# Nanobody design against a DUF5659 domain-containing protein

Target, a DUF5659 domain-containing protein from Bacteria candidate phyla: MTSDYYVNKYFETSDLGLAAALVTASYPIDHLDKHDNSKVKFVFSRDDGMDEIIQLYWANELKLSLLSYFNNLKMLKNRIYSNES

Starting nanobody, numbered sequentially along the chain: QVQLVETGGGSVQAGDSLTLSCAASERISSFNRMGWYRQVPGKEREPVAALYVLVEYTNYADSVEGRFTISRDNAKNTMYLRMSSLKPEDTAVYYCAARLWPGPSDVYTYWGQGTQVTVSS

The two are predicted to dock like this:
Amino acid sequence: MTSDYYVNKYFETSDLGLAAALVTASYPIDHLDKHDNSKVKFVFSRDDGMDEIIQLYWANELKLSLLSYFNNLKMLKNRIYSNES
Amino acid sequence: QVQLVETGGGSVQAGDSLTLSCAASERISSFNRMGWYRQVPGKEREPVAALYVLVEYTNYADSVEGRFTISRDNAKNTMYLRMSSLKPEDTAVYYCAARLWPGPSDVYTYWGQGTQVTVSS
């Protein structure tokens, strides 16, 4: 069960596209949560600046380096299929 | 250790323009984000403008949007705040800040010494 402490310290998403966008925007992954066999969560350390990036992403206004985003997307997909967290 | 040095402050009249500079001891590409804050005595430091380095995105406090522009020159390791249409309420000490790594702790946030901007009627 996620506590208020955990929610204030971490941001989680199951959306691969958003996770790759955050990594490309210089917000590194803290770890992957693979408790649910069918649904991986990408876990980030929370930072006040992250909310702006998330809002831009969903508004379709976030601009990123295309090659960096593609490489980060591939990296995250590979981590989904690995045995590592 | 990151060092930031603000320059360009001074006294001007309402309606004038002024450009502040923030020279960094590290390459700007090393930062997650940079920004300008200001502080009036007796009040808390408030954000003015922010620059998200890798996404090339900027935002502004409502009170300065349309009048101030944050920018950078990577070759000079320098961030700027171009302030136009200055008002007496813009009078404050202006600080640049840079965040090296994101996270919940402010341990990786670095501040300059501040530069005074005074705007008379």

All structures and binding outcomes here were computed by a predictive model, not measured.

## Contacts around the target's Y27 and D47

The variant combining N32G, R99F, P102K and G103D was predicted to bind about as tightly as the starting nanobody, which remained the template for further mutations. In CDR1, N32 had hydrogen-bonded to the target's S26 and Y27, whereas glycine only grazed S26. CDR3 lost the R99 salt bridge and G103 backbone hydrogen bond to the target's D47, along with the packing of P102. The pose shifted, and the binder's Y52 moved to the target's A25 and Y27, which may have offset these losses.

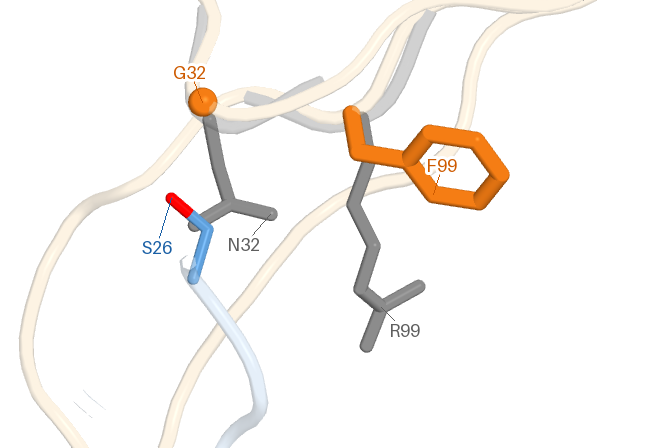
N32G and R99F near the target's S26, with the old binder laid onto the new pose; old side chains are gray, new ones orange and target residues blue. The close-ups each come from a single predicted structure, whose polar contacts are dashed; some don't hold up in repeat predictions, and the text doesn't count them.

With N32Q, Y52H, L54M and W101F together, computed binding went down. Q32 kept a hydrogen bond to the target's Y27. In CDR2, Y52 had lain against the target's G49, E52 and I53, while histidine packed only on Y27. M54 contacted the target's A25 in place of S26, and neither residue at 101 made a steady contact. Reduced packing at 52 was a plausible cause, though it was not isolated.

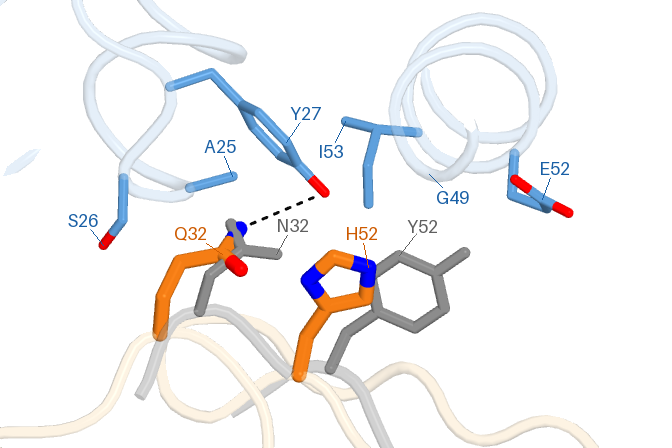
Y52H and N32Q with the target's A25, S26, Y27, G49, E52 and I53.

## CDR2 and the target's helical surface

Y57E was predicted to impair binding severely. This CDR2 tyrosine had hydrogen-bonded to the target's E52 and packed against E52 and L56, but the variant could not be placed reliably. Glutamate removed the ring and probably brought like charges together.

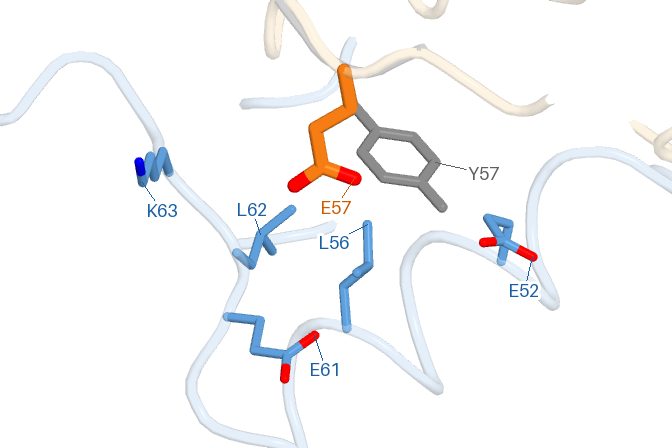
Y57E laid onto the template's pose, with the target's E52, L56, E61, L62 and K63.

The Y52T variant was also predicted to bind far more weakly, and its position on the target was uncertain. Threonine was probably too short to replace the ring's packing or reach the backbone of the target's G49, to which tyrosine had hydrogen-bonded.

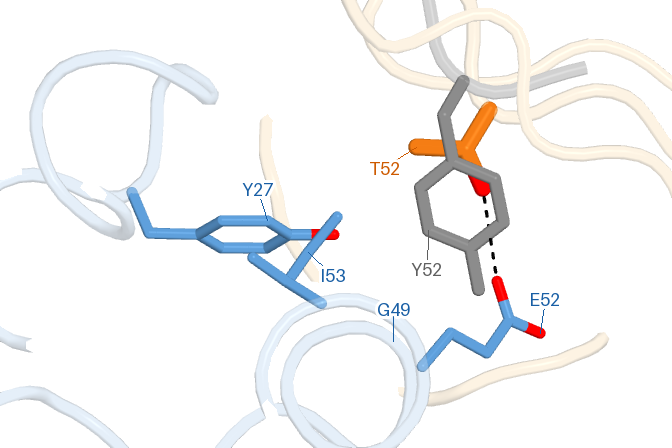
Y52T with the target's Y27, G49, E52 and I53.

Computed binding fell sharply with Y57T, which gave no dependable pose. Threonine retained a hydroxyl and added no charge, suggesting that the reach and broad face of tyrosine were what suited the target's E52 and L56.

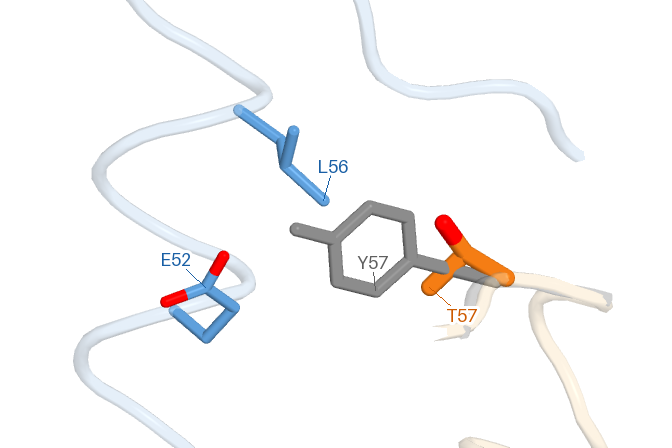
Y57T laid onto the template's pose, with the target's E52 and L56.

Combining N32P, V55P, Y57H and G103P was predicted to impair binding greatly, and no convincing complex formed in the model. All the replaced residues had contacted the target, including V55 at a hydrophobic patch. Proline restricts the backbone and lacks an amide hydrogen, so the loops may have been distorted, but no single mutation could be blamed.

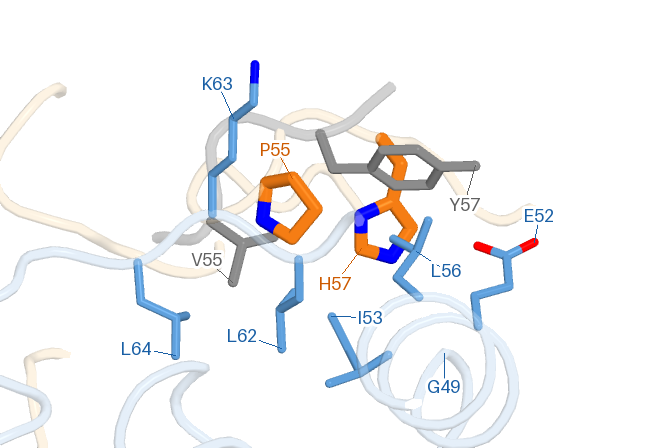
V55P and Y57H with the target's G49, E52, I53, L56, L62, K63 and L64.

The variant carrying L54I, R99K, G103L and P104F was predicted to bind more weakly. The binder's K99 and R33 formed salt bridges involving the target's D48, and K99 still paired with D47. However, L103 lost glycine's backbone hydrogen bond, F104 made no steady contact, and I54 only brushed the target's T24 to S26. The binder's V55 and P102 also lost packing. The added charge pairs apparently did not make up for a looser fit.

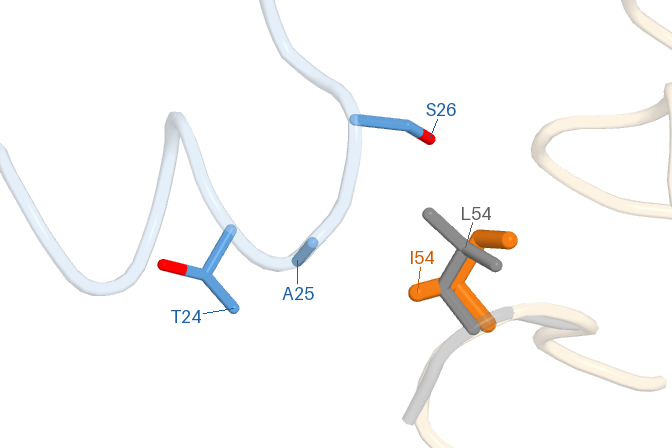
L54I with the target's T24, A25 and S26.

V55G sent computed binding far down and left the pose unresolved. Valine had nestled among the target's A25, I53, L62 and L64. Glycine probably left this hydrophobic patch unfilled and made CDR2 more flexible.

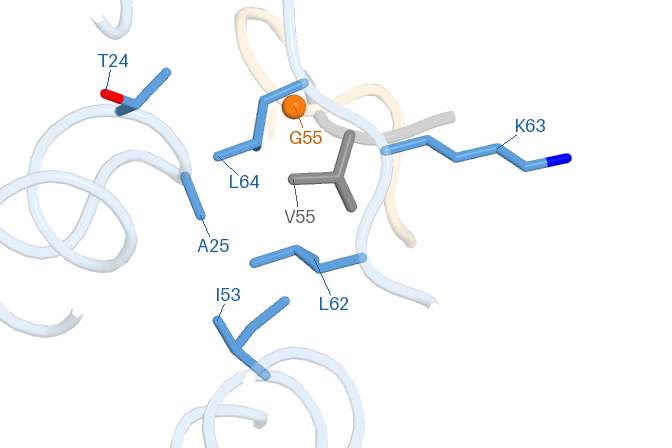
V55G with the target's T24, A25, I53, L62, K63 and L64.

## Polar contacts with the target's loops and E52

N32L was predicted to weaken binding greatly, with no reliable placement of the nanobody. Leucine is close to asparagine in size but cannot make its side-chain hydrogen bonds to the target's S26 and Y27. Since glycine had been tolerated in a shifted pose, the problem may have been nonpolar bulk at a polar site as much as the missing bonds.

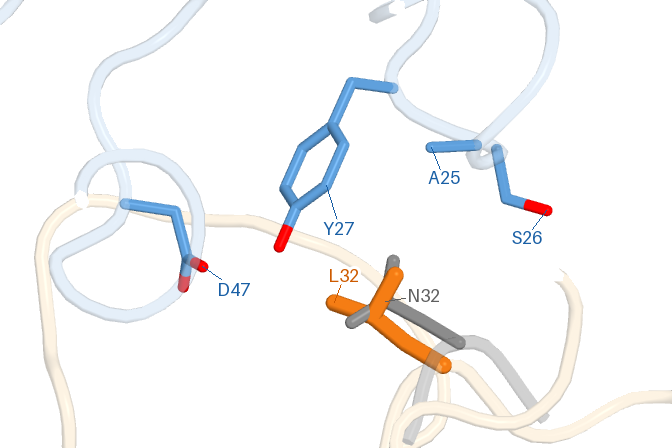
N32L with the target's A25, S26, Y27 and D47.

The R99H variant was predicted to bind much more weakly and yielded no trustworthy pose. Histidine is shorter than arginine and mostly neutral, so it probably could not sustain the salt bridge to the target's D47. The earlier variant containing R99F had managed without that bridge, but with other mutations and a different pose.

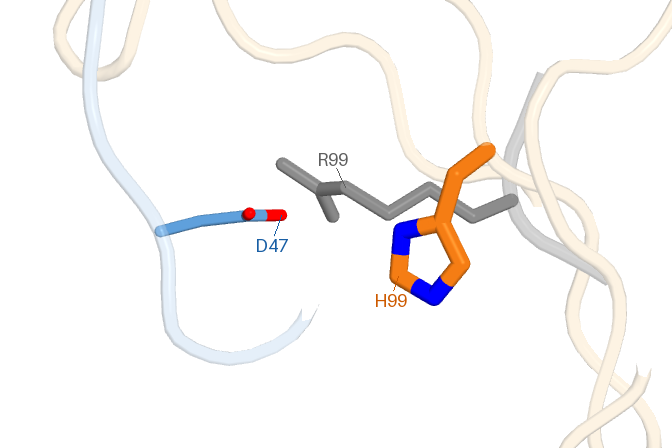
R99H with the target's D47.

With N59V in CDR2, computed binding went down. Asparagine had scarcely contacted the target's E52, whereas valine packed against it. A nonpolar group beside a carboxylate may have been unfavorable, but the contacts alone did not explain the decline.

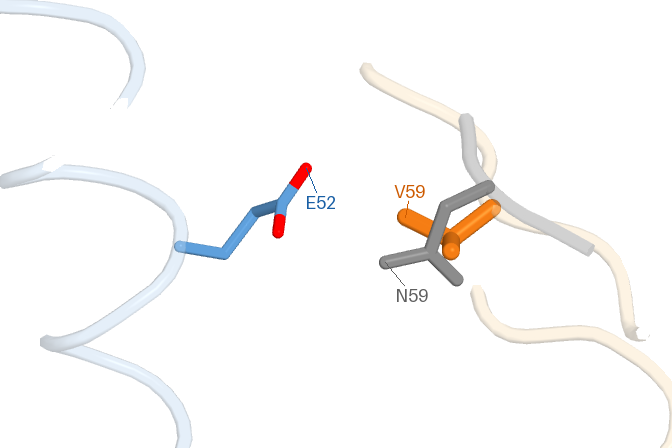
N59V with the target's E52.

Y57R was predicted to impair binding heavily. Arginine could in principle have paired with the target's E52, yet no credible pose emerged. Together with the glutamate and threonine variants, this suggested that the site favored tyrosine's shape and packing over either charge.

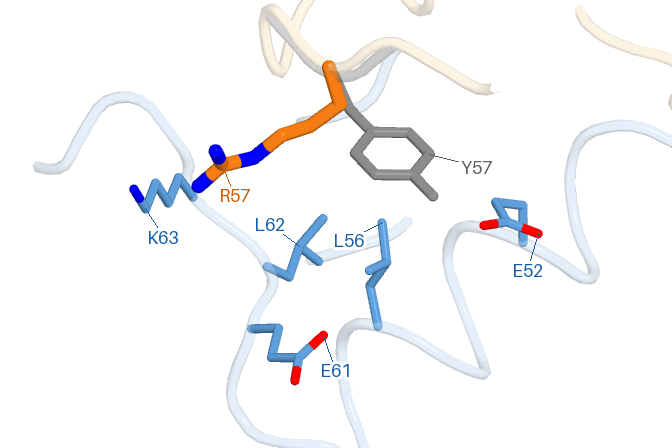
Y57R laid onto the template's pose, with the target's E52, L56, E61, L62 and K63.

Computed binding also dropped steeply for R33K, Y57R, R99K and P104Q together, again without a settled pose. The lysines preserved the charge of the arginines that had paired with the target's D47, and P104 had been only a marginal contact. Y57R had caused a large predicted loss by itself, so little could be learned about the others.

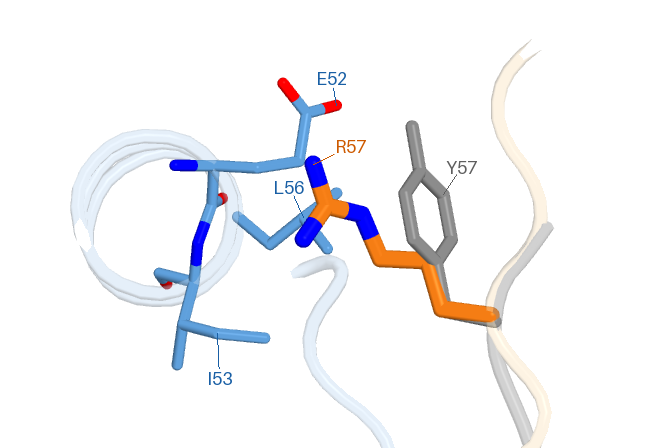
Y57R laid onto the template's pose, with the target's E52, I53 and L56.

## CDR3 and its neighboring loops

S105T was predicted to improve binding, and this variant became the template. Serine had made no steady contact, and threonine only skimmed the target's Y5, V7, D30 and S45, but the pose shifted. The binder's N32 traded its hydrogen bond with the target's Y27 for one to the A25 backbone, R33 gained a salt bridge to D48, and the binder's E56 bonded backbone to backbone with K63. Meanwhile, P102 left the target's Y27 and P28. The branched side chain probably helped indirectly, by changing how CDR3 sat.

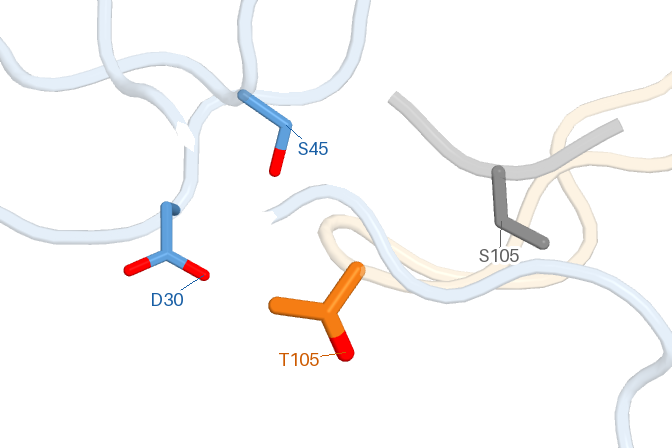
S105T with the target's D30 and S45, the old binder laid onto the new pose.

Adding N32Q, Y52F, L54G and D106S raised computed binding further, and all were carried forward with T105 as the new template. Q32 hydrogen-bonded to the backbone of the target's A25 and S26 and packed on S26 and Y27. F52 lost the hydroxyl's bond to the target's G49 but lay against Y27 and G49. G54 remained peripheral, and S106 gave up a faint contact with the target's Y5.

Elsewhere, V55 packed on the target's T24 and L62 while leaving I53, and R33 exchanged its D48 salt bridge for a bond to that residue's backbone. The binder's Y57 lost its hydrogen bond to the target's E52, suggesting again that its ring mattered most. No mutation could be credited alone, and N32Q had also appeared in a variant predicted to bind more weakly.

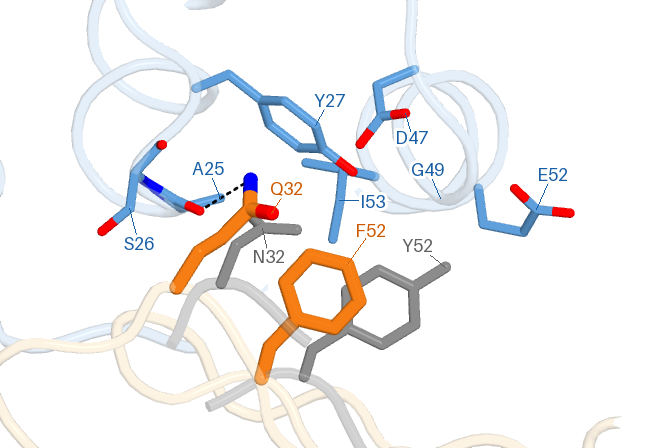
N32Q and Y52F with the target's A25, S26, Y27, D47, G49, E52 and I53.

On this template, L100R was predicted to impair binding severely. Neither side chain contacted the target steadily, yet the pose moved, and Q32 lost its hydrogen bonds to the target's backbone and its packing on Y27. Leucine may have supported the shape of CDR3, an indirect role that the contacts could not confirm.

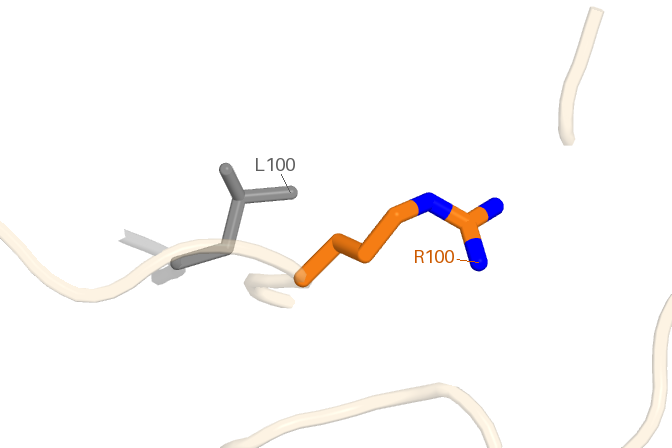
L100R, with no target residue close enough to be drawn.

The W101M variant was predicted to bind far more weakly. Although W101 had made no steady contact in the starting design, in this template it packed on the target's Y27, P28, S45 and D47. Methionine kept none of this. In the shifted pose, P102 and G103 recovered their original contacts, but Q32 and P104 lost some of theirs. The broad indole ring had probably become an anchor.

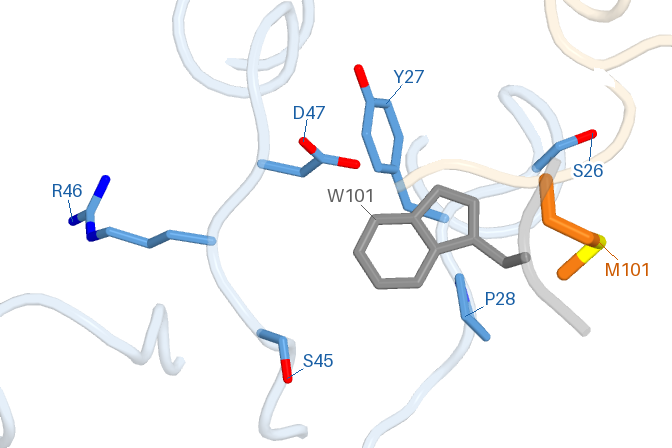
W101M with the target's S26, Y27, P28, S45, R46 and D47.

## The resulting complex

The best design carried N32Q, Y52F, L54G, S105T and D106S. It was predicted to bind far more tightly than the starting nanobody, with moderate confidence in the modelled interface.

Final sequence: QVQLVETGGGSVQAGDSLTLSCAASERISSFQRMGWYRQVPGKEREPVAALFVGVEYTNYADSVEGRFTISRDNAKNTMYLRMSSLKPEDTAVYYCAARLWPGPTSVYTYWGQGTQVTVSS

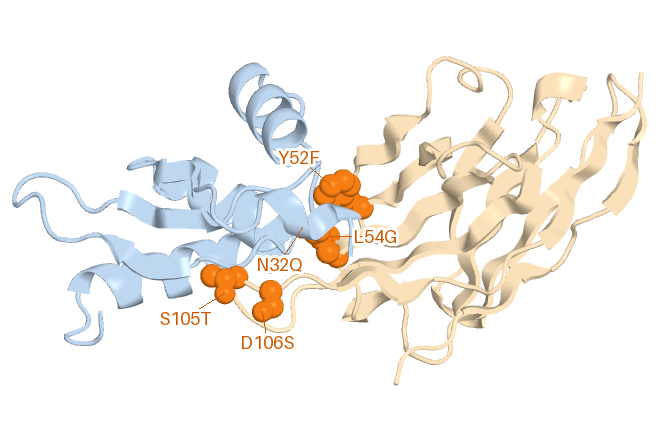
The whole final complex, with the target pale blue, the binder pale orange and side chains that differ from the start as orange spheres.

## What this target wants from a binder

Along the target's helical surface, the predictions favored a compact hydrophobic side chain at binder position 55, against T24, A25, L62 and L64. They favored tyrosine at binder position 57 over the target's E52, I53 and L56, and phenylalanine or tyrosine at binder position 52 beside G49. The binder's E56 added a backbone pairing with the target's K63.

At the target's loops, they favored an amide at binder position 32 to hydrogen-bond with A25 and S26, and arginines at 33 and 99 to pair with D47. In the final pose, CDR3 was best served by tryptophan at 101 against the target's Y27 and P28, with P104 against P28 and D30. Leucine at 100 and threonine at 105 were preferred despite little direct contact.

The predictions argued against shrinking binder residues 52 or 55, replacing the rings at 57 or 101 with nonaromatic side chains, and placing leucine at 32, valine at 59, histidine at 99 or arginine at 100. Because a residue's role could change with the pose, these preferences are best rechecked whenever the nanobody shifts.